Scientist: The target is a VapC family toxin from a type II toxin-antitoxin system of Mucilaginibacter: MQLLIDTQAILWFQASDDRLSKTAKQLIEDPANQCYISMASLWEMAIKVALKKLDIEIGYENFYSYLIGKQFEILDITPYHLSKLTSMPHHHGDPFDRLIISQAISENLTIISADQHFKAYPASVVW

The starting binder is a nanobody, numbered sequentially along the chain: QVQLVETGGGLVQAGGSLRLSCAASGNLSGVLMMGWYRQAPGKQRELVAAILIGGYTLYADSVQGRFTISRDNAKNAVYLQMNSLTPEDTAVYFCNAFLVSESRRSSLVAYWGQGTQVTVSS

Here is the predicted structure of the unmutated complex.
Amino acid sequence: MQLLIDTQAILWFQASDDRLSKTAKQLIEDPANQCYISMASLWEMAIKVALKKLDIEIGYENFYSYLIGKQFEILDITPYHLSKLTSMPHHHGDPFDRLIISQAISENLTIISADQHFKAYPASVVW
Amino acid sequence: QVQLVETGGGLVQAGGSLRLSCAASGNLSGVLMMGWYRQAPGKQRELVAAILIGGYTLYADSVQGRFTISRDNAKNAVYLQMNSLTPEDTAVYFCNAFLVSESRRSSLVAYWGQGTQVTVSS
């Protein structure tokens, strides 16, 4: 499967946090699956760390190295993703989530997320 | 190219208010965020407030409830309303914008204003 992991799920995965569902953990750990992390998630984490609203225990730069070491692919933000975002309905206000959703739709990826708001969009979501 | 020009800085007594303005010109398509950073003497530049695509706002804890960021799309302007100012808010305030580069796949490009001084006297 081609998977796009949302911000909270990747944070829980790195921390071995039990709030990550067993299904999500198994999908991420399955070597048959290709996992992506959005640049939008990295940007969201950087902003929240800078605002002191998120504490990444190993630090932001070590977290990035962790992702690369685990062979997660970083999904870049393109003007096409932004164009899709501007045409999407506003089912909720979180711009990081809406950008991740626009990328998943545009790239035909399945989202790993616990957020119920994602179900309102025409994207495949698993948890 | 994007150009950012800050106005509205100055001297104010503690407890007072100021409103900073950032006028943006150029191609703003692809903007993800506009925001305000500040840099006090001898300190690192820090993010104070951001307004993201779609109007979502974020604030540093030190200014939450005192500062309000807003955007006027018709004027291509971003504002920072600063209330209940303290001497610890004394800094050069910089307007900033992050955009997806039209000429580069996957690149975020940052633009900065020249800064406006805010001085809060006790």

Where does it sit?

Colleague: On a mostly helical, largely hydrophobic surface. In the binder's CDR1, L32 lies against target W43 and L82, and M33 against target W43 and I47. CDR2 covers target W43, L51, L85, P95 and F96, while V100 of CDR3 meets target I77, T78 and L82. From the framework, L47 touches target L51 and D61 forms a salt bridge with target K53. All structures and outcomes here are computed predictions, not measurements.

Scientist: What does L58I do in CDR2?

Colleague: It is expected to reduce affinity, so the starting design remains the incumbent. Binder L58 rests against target L51, whereas the isoleucine mutant cannot be placed on the target with confidence. The two side chains are similarly hydrophobic, which suggests that shape matters: branching next to the backbone may fit poorly here.

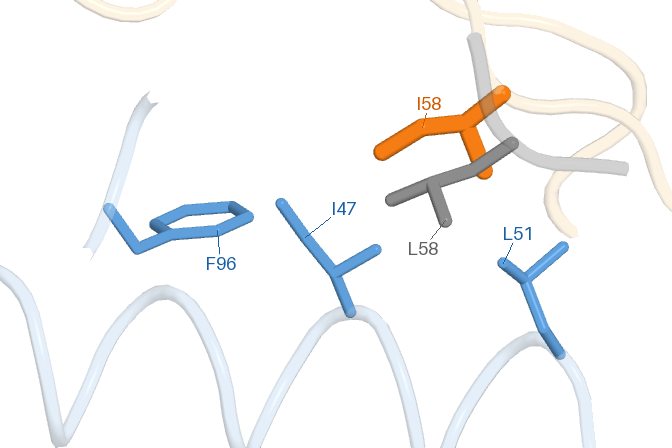
Binder L58I beside target I47, L51 and F96, with the old side chain gray, the new one orange and target residues blue. Only one of the repeated predictions is pictured each time, with dashes for its possible hydrogen bonds; the discussion ignores those that don't recur across predictions.

Scientist: And Y59S, next door?

Colleague: Predicted affinity is about the same, and the substitution is not kept. Binder Y59 makes a backbone hydrogen bond to target K53, while serine only grazes target L51 and K53. The ring seems to contribute little, though the contacts don't explain why the hydrogen bond isn't missed.

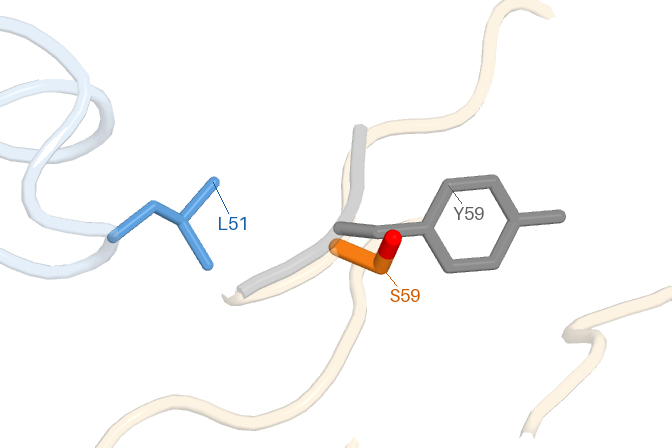
Binder Y59S with target L51.

Scientist: How about R105F in CDR3?

Colleague: That is expected to hurt. Binder R105 has no lasting contact with the target, yet the mutant lacks a reliable binding mode. Trading a charge for a possibly exposed hydrophobic ring could disturb the loop, but the contacts offer no explanation.

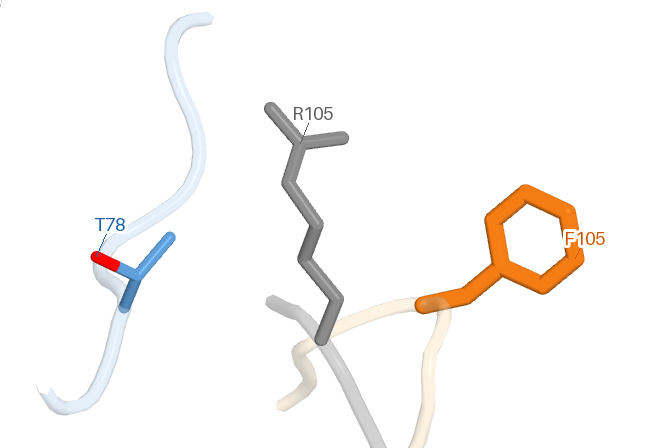
Binder R105F with target T78.

Scientist: What happens with Y56F+V100W, in CDR2 and CDR3?

Colleague: The pair is expected to reduce affinity. In the incumbent, Y56 lies on target P95 and V100 fits among target I77, T78 and L82. The mutant's placement is uncertain. Tryptophan may be too bulky for valine's spot, or the lost tyrosine hydroxyl may matter.

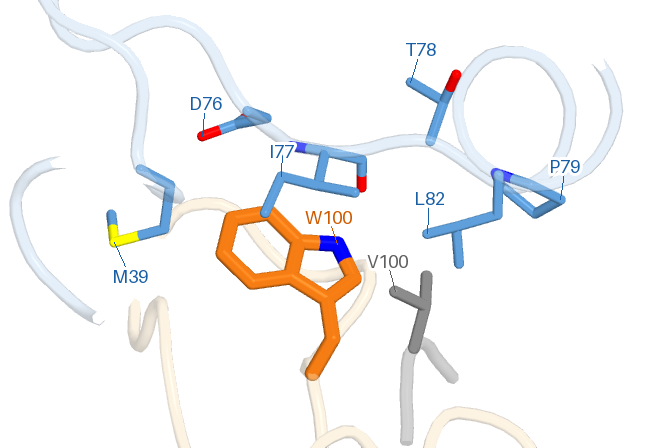
Binder V100W among target M39, D76, I77, T78, P79 and L82.

Scientist: And M33Q+L58M, in CDR1 and CDR2?

Colleague: This mutant is expected to enhance affinity greatly, and it becomes the incumbent. Binder Q33 keeps methionine's packing against target W43 and I47 and adds a hydrogen bond to W43. Binder M58 reaches target I47, K48 and F96 as well as leucine's old partner, L51. Glutamine's amide can pair with an indole NH, and a flexible, unbranched methionine can follow an uneven hydrophobic surface. Either could account for the gain, so they share the credit.

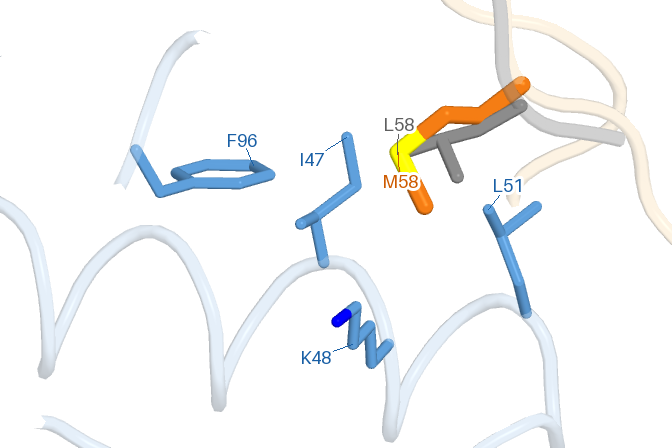
Binder L58M with target I47, K48, L51 and F96.

Scientist: On that background, what does the binder's A50Y do?

Colleague: It is expected to hurt badly. This CDR2 alanine makes no persistent target contact, and with tyrosine no dependable complex emerges. A large ring may crowd the neighbouring side chains that do the packing.

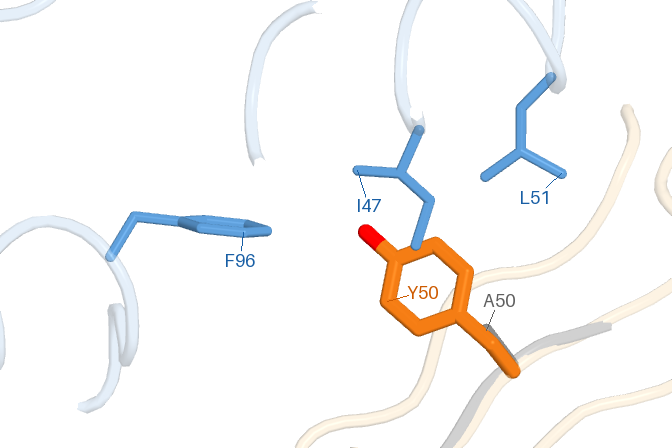
Binder A50Y, overlaid on the earlier design's pose, with target I47, L51 and F96.

Scientist: What about L52G+Y56D, both in CDR2?

Colleague: Together they are expected to reduce affinity sharply. Binder L52 touches target W43, P95 and F96, and binder Y56 also covers that proline. The mutant finds no convincing position. Glycine removes a side chain and aspartate brings charge to a nonpolar patch, so both plausibly cost hydrophobic packing.

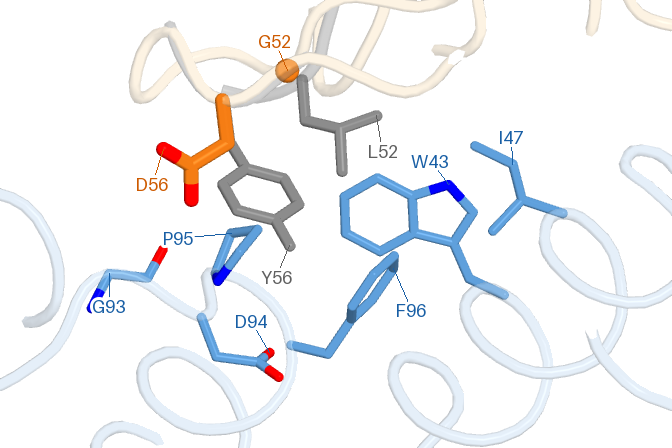
Binder L52G+Y56D, overlaid on the earlier design's pose, with target W43, I47, G93, D94, P95 and F96.

Scientist: And Y56T+Y59E, in the same loop?

Colleague: That is expected to hurt considerably. The incumbent's tyrosines supply packing on target P95 and the backbone bond to target K53, and the mutant's orientation is unresolved. Threonine may cover proline less well than a flat ring does. Serine is tolerated at binder position 59, which casts suspicion on position 56, but glutamate could carry its own cost.

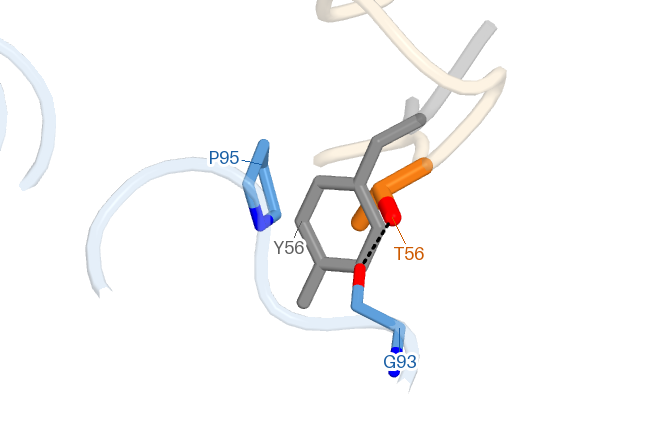
Binder Y56T with target G93 and P95.

Scientist: How does L32Y+Y59W fare?

Colleague: It is expected to reduce affinity substantially. Binder L32 sits against target W43 and L82, and binder Y59 bonds to target K53. With both enlarged, the nanobody has no trustworthy placement. Tyrosine may overfill leucine's space, though its effect can't be separated from tryptophan's.

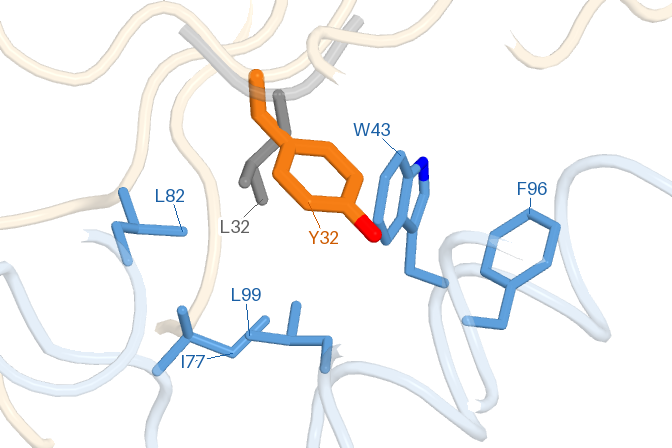
Binder L32Y, overlaid on the earlier design's pose, with target W43, I77, L82, F96 and L99.

Scientist: What of L52Y+M58V?

Colleague: These substitutions are expected to hurt a great deal. Binder L52 and M58 share target F96 and between them cover target W43, I47, K48, L51 and P95. No clear arrangement is predicted for the mutant. Valine is short and branches near the backbone, echoing isoleucine at position 58, while tyrosine may be too large at 52.

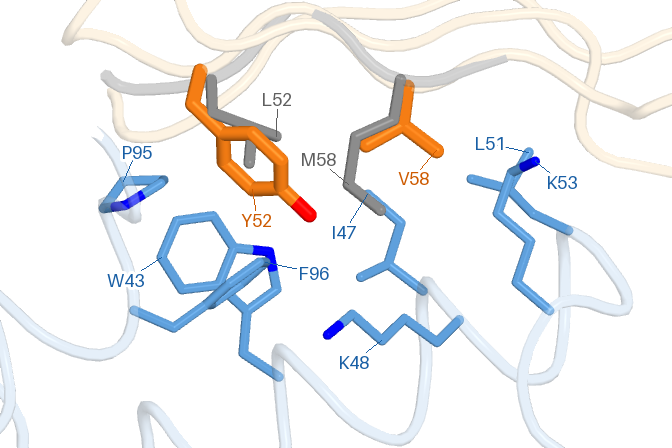
Binder L52Y+M58V, overlaid on the earlier design's pose, with target W43, I47, K48, L51, K53, P95 and F96.

Scientist: And L32I+Q33W in CDR1?

Colleague: A large loss of affinity is expected. Both incumbent residues contact target W43, and the mutant doesn't settle into a credible complex. Tryptophan replaces the hydrogen-bonding amide with bulk, and isoleucine shifts a branch beside it. Either might spoil the fit.

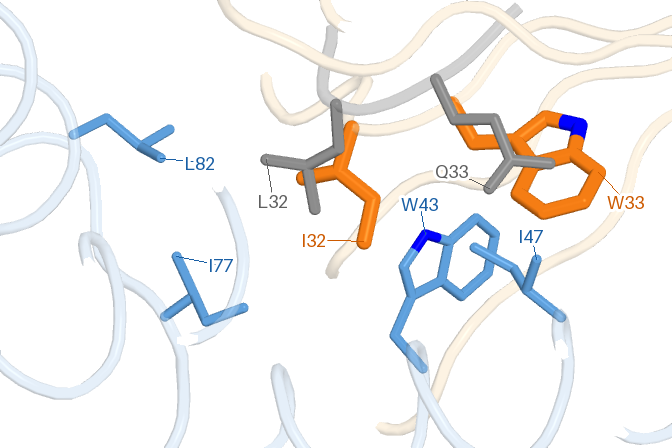
Binder L32I+Q33W with target W43, I47, I77 and L82.

Scientist: What does G30Y do in that loop?

Colleague: It is expected to help, and this mutant is the new incumbent. Binder G30 only brushes target L82, whereas tyrosine packs against both P79 and L82 of the target. The ring probably covers nonpolar surface that glycine, lacking a side chain, leaves open.

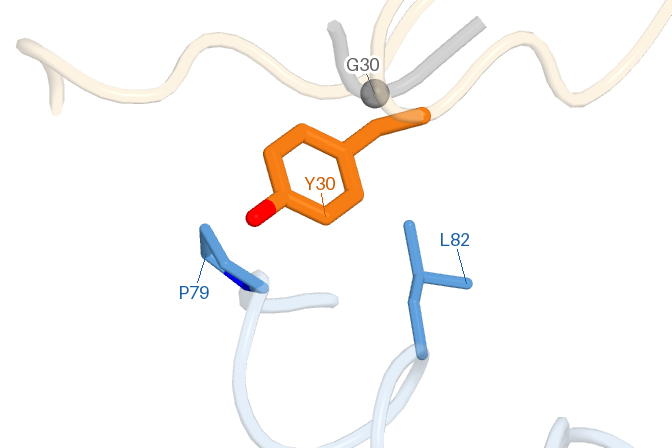
Binder G30Y with target P79 and L82.

Scientist: How about I53L+S107V, in CDR2 and CDR3?

Colleague: The combination is expected to reduce affinity markedly. Binder residue 53 skims target L82, L85 and P95 in either form, and residue 107 has no stable contact before or after. Elsewhere, target I47 gains packing from binder Q33 and loses it from binder L47. That suggests a small shift in seating, but doesn't explain so large a loss.

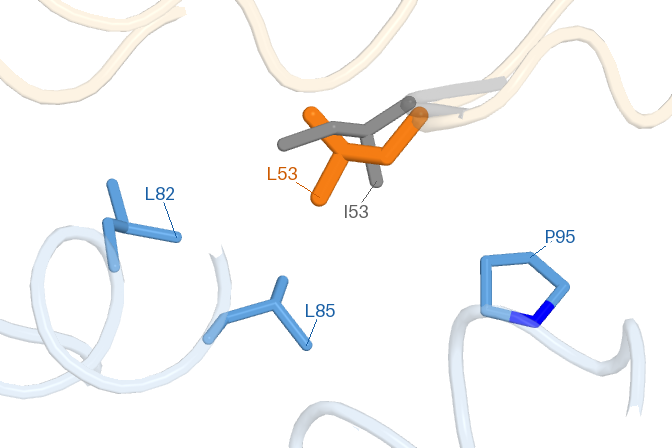
Binder I53L with target L82, L85 and P95.

Scientist: And Y59R+V100P?

Colleague: It is expected to hurt severely. The incumbent's Y59 bonds to target K53 and its V100 touches target I77 and L82, while the mutant's docking is uncertain. Proline restricts the backbone and could bend CDR3 away, and arginine may be repelled by the target lysine.

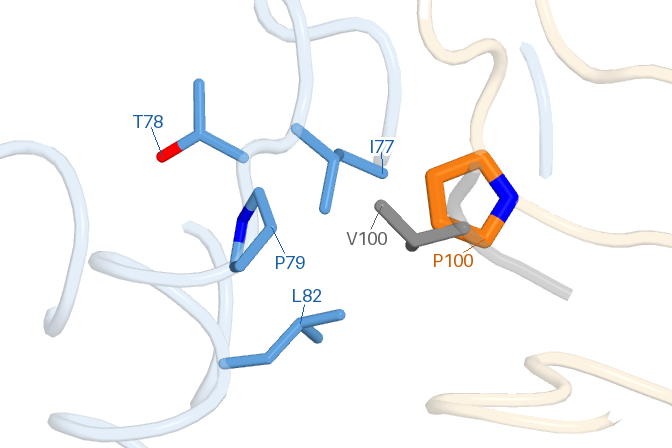
Binder V100P with target I77, T78, P79 and L82.

Scientist: What happens with G55D+F98L, in CDR2 and CDR3?

Colleague: This pair is expected to enhance affinity, and both substitutions join the incumbent. Binder F98 has no consistent target contact, but L98 rests against target W43. Residue 55 of the binder has no steady partner either way. The smaller leucine may fit against the indole more easily, although an indirect contribution from aspartate can't be excluded.

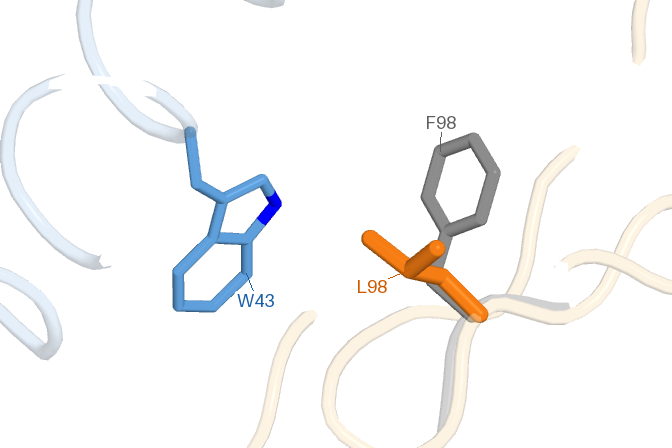
Binder F98L with target W43.

Scientist: What about Y30I?

Colleague: Isoleucine there is expected to reduce affinity. It still meets target P79 and L82, as tyrosine does, but binder V100 loses its contact with target T78. The broader ring may cover this patch better and help keep CDR3 seated.

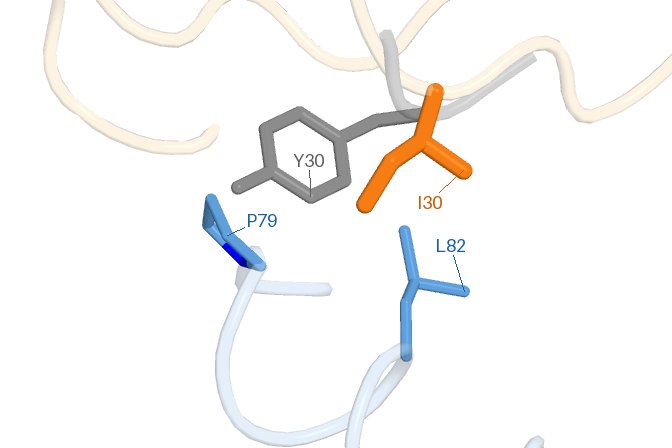
Binder Y30I with target P79 and L82.

Scientist: And L98Q+S106I in CDR3?

Colleague: They are expected to hurt greatly. Binder Q98 gives up leucine's packing on target W43, and I106 loses serine's faint contact with target D76, I77, T78 and P79. This fits a preference for a nonpolar aliphatic side chain at 98, without isolating it.

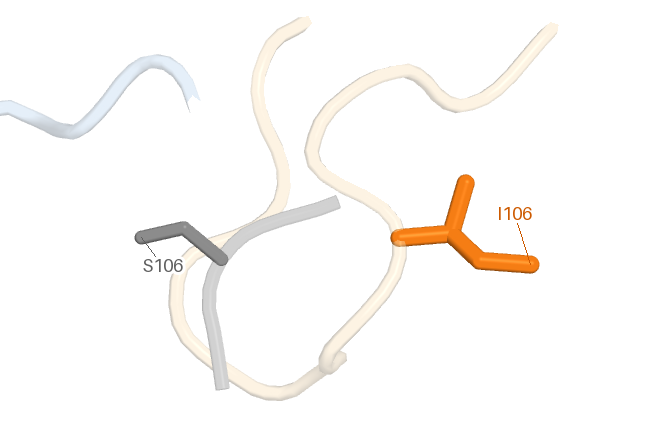
Binder S106I, with the old binder overlaid on the new pose and no target residue near enough to draw.

Scientist: How does Y30K+L52F fare?

Colleague: It is expected to reduce affinity steeply, so the incumbent stands. Binder K30 retains the contacts with target P79 and L82. Binder F52 keeps target W43, P95 and F96 and adds I47, but binder M58 loses target F96. Phenylalanine may displace its neighbour, and lysine may be a poor replacement for a ring on nonpolar surface. An added contact need not mean a better fit.

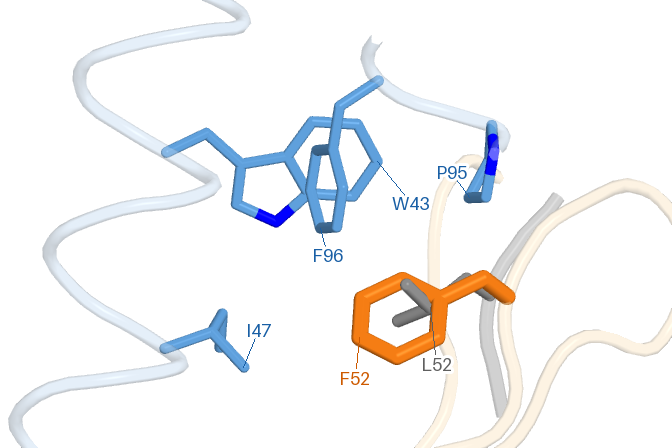
Binder L52F with target W43, I47, P95 and F96.

Scientist: Which design comes out best overall?

Colleague: The one carrying G30Y+M33Q+G55D+L58M+F98L. Its interface is confidently modelled, and it is expected to bind far better than the starting nanobody. Its sequence is: QVQLVETGGGLVQAGGSLRLSCAASGNLSYVLQMGWYRQAPGKQRELVAAILIGDYTMYADSVQGRFTISRDNAKNAVYLQMNSLTPEDTAVYFCNALLVSESRRSSLVAYWGQGTQVTVSS

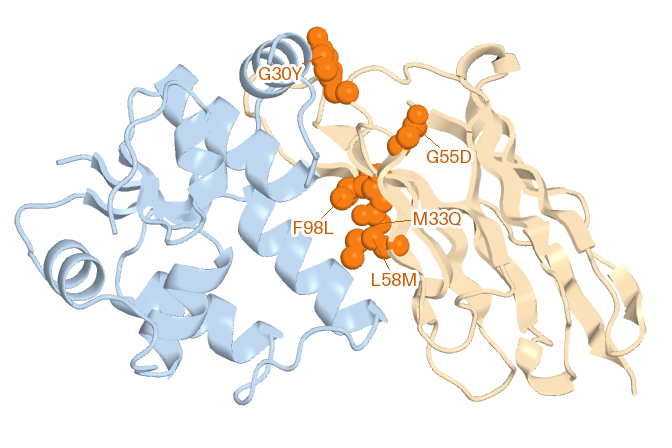
The final complex, with the target pale blue, the binder pale orange and side chains that differ from the start as orange spheres.

Scientist: So what does this target want from a binder?

Colleague: The predictions favor closely fitted hydrophobic packing around target W43, with leucines at binder positions 32, 52 and 98 and a hydrogen-bonding glutamine at 33. They favor a long, unbranched methionine at binder 58 to span target I47, K48, L51 and F96. Tyrosines suit the prolines, with binder Y30 on target P79 and L82, and binder Y56 on target P95. A compact valine at binder 100 fits target I77, T78, P79 and L82.

Around these, binder L47 meets target I47, A50 and L51, and binder L108 meets target M39. Target K53 takes a salt bridge from binder D61 and a backbone hydrogen bond from binder Y59.

The predictions disfavor isoleucine at binder 30 or 58, tyrosine at 50 and phenylalanine at 105. Less certainly, because the evidence comes from paired substitutions, they argue against aromatic bulk at 32, 33, 52 or 100, glycine at 52, small polar residues at 56, glutamine at 98 and proline at 100. Added size appears useful where target surface lies uncovered, and risky where the binder already fits closely.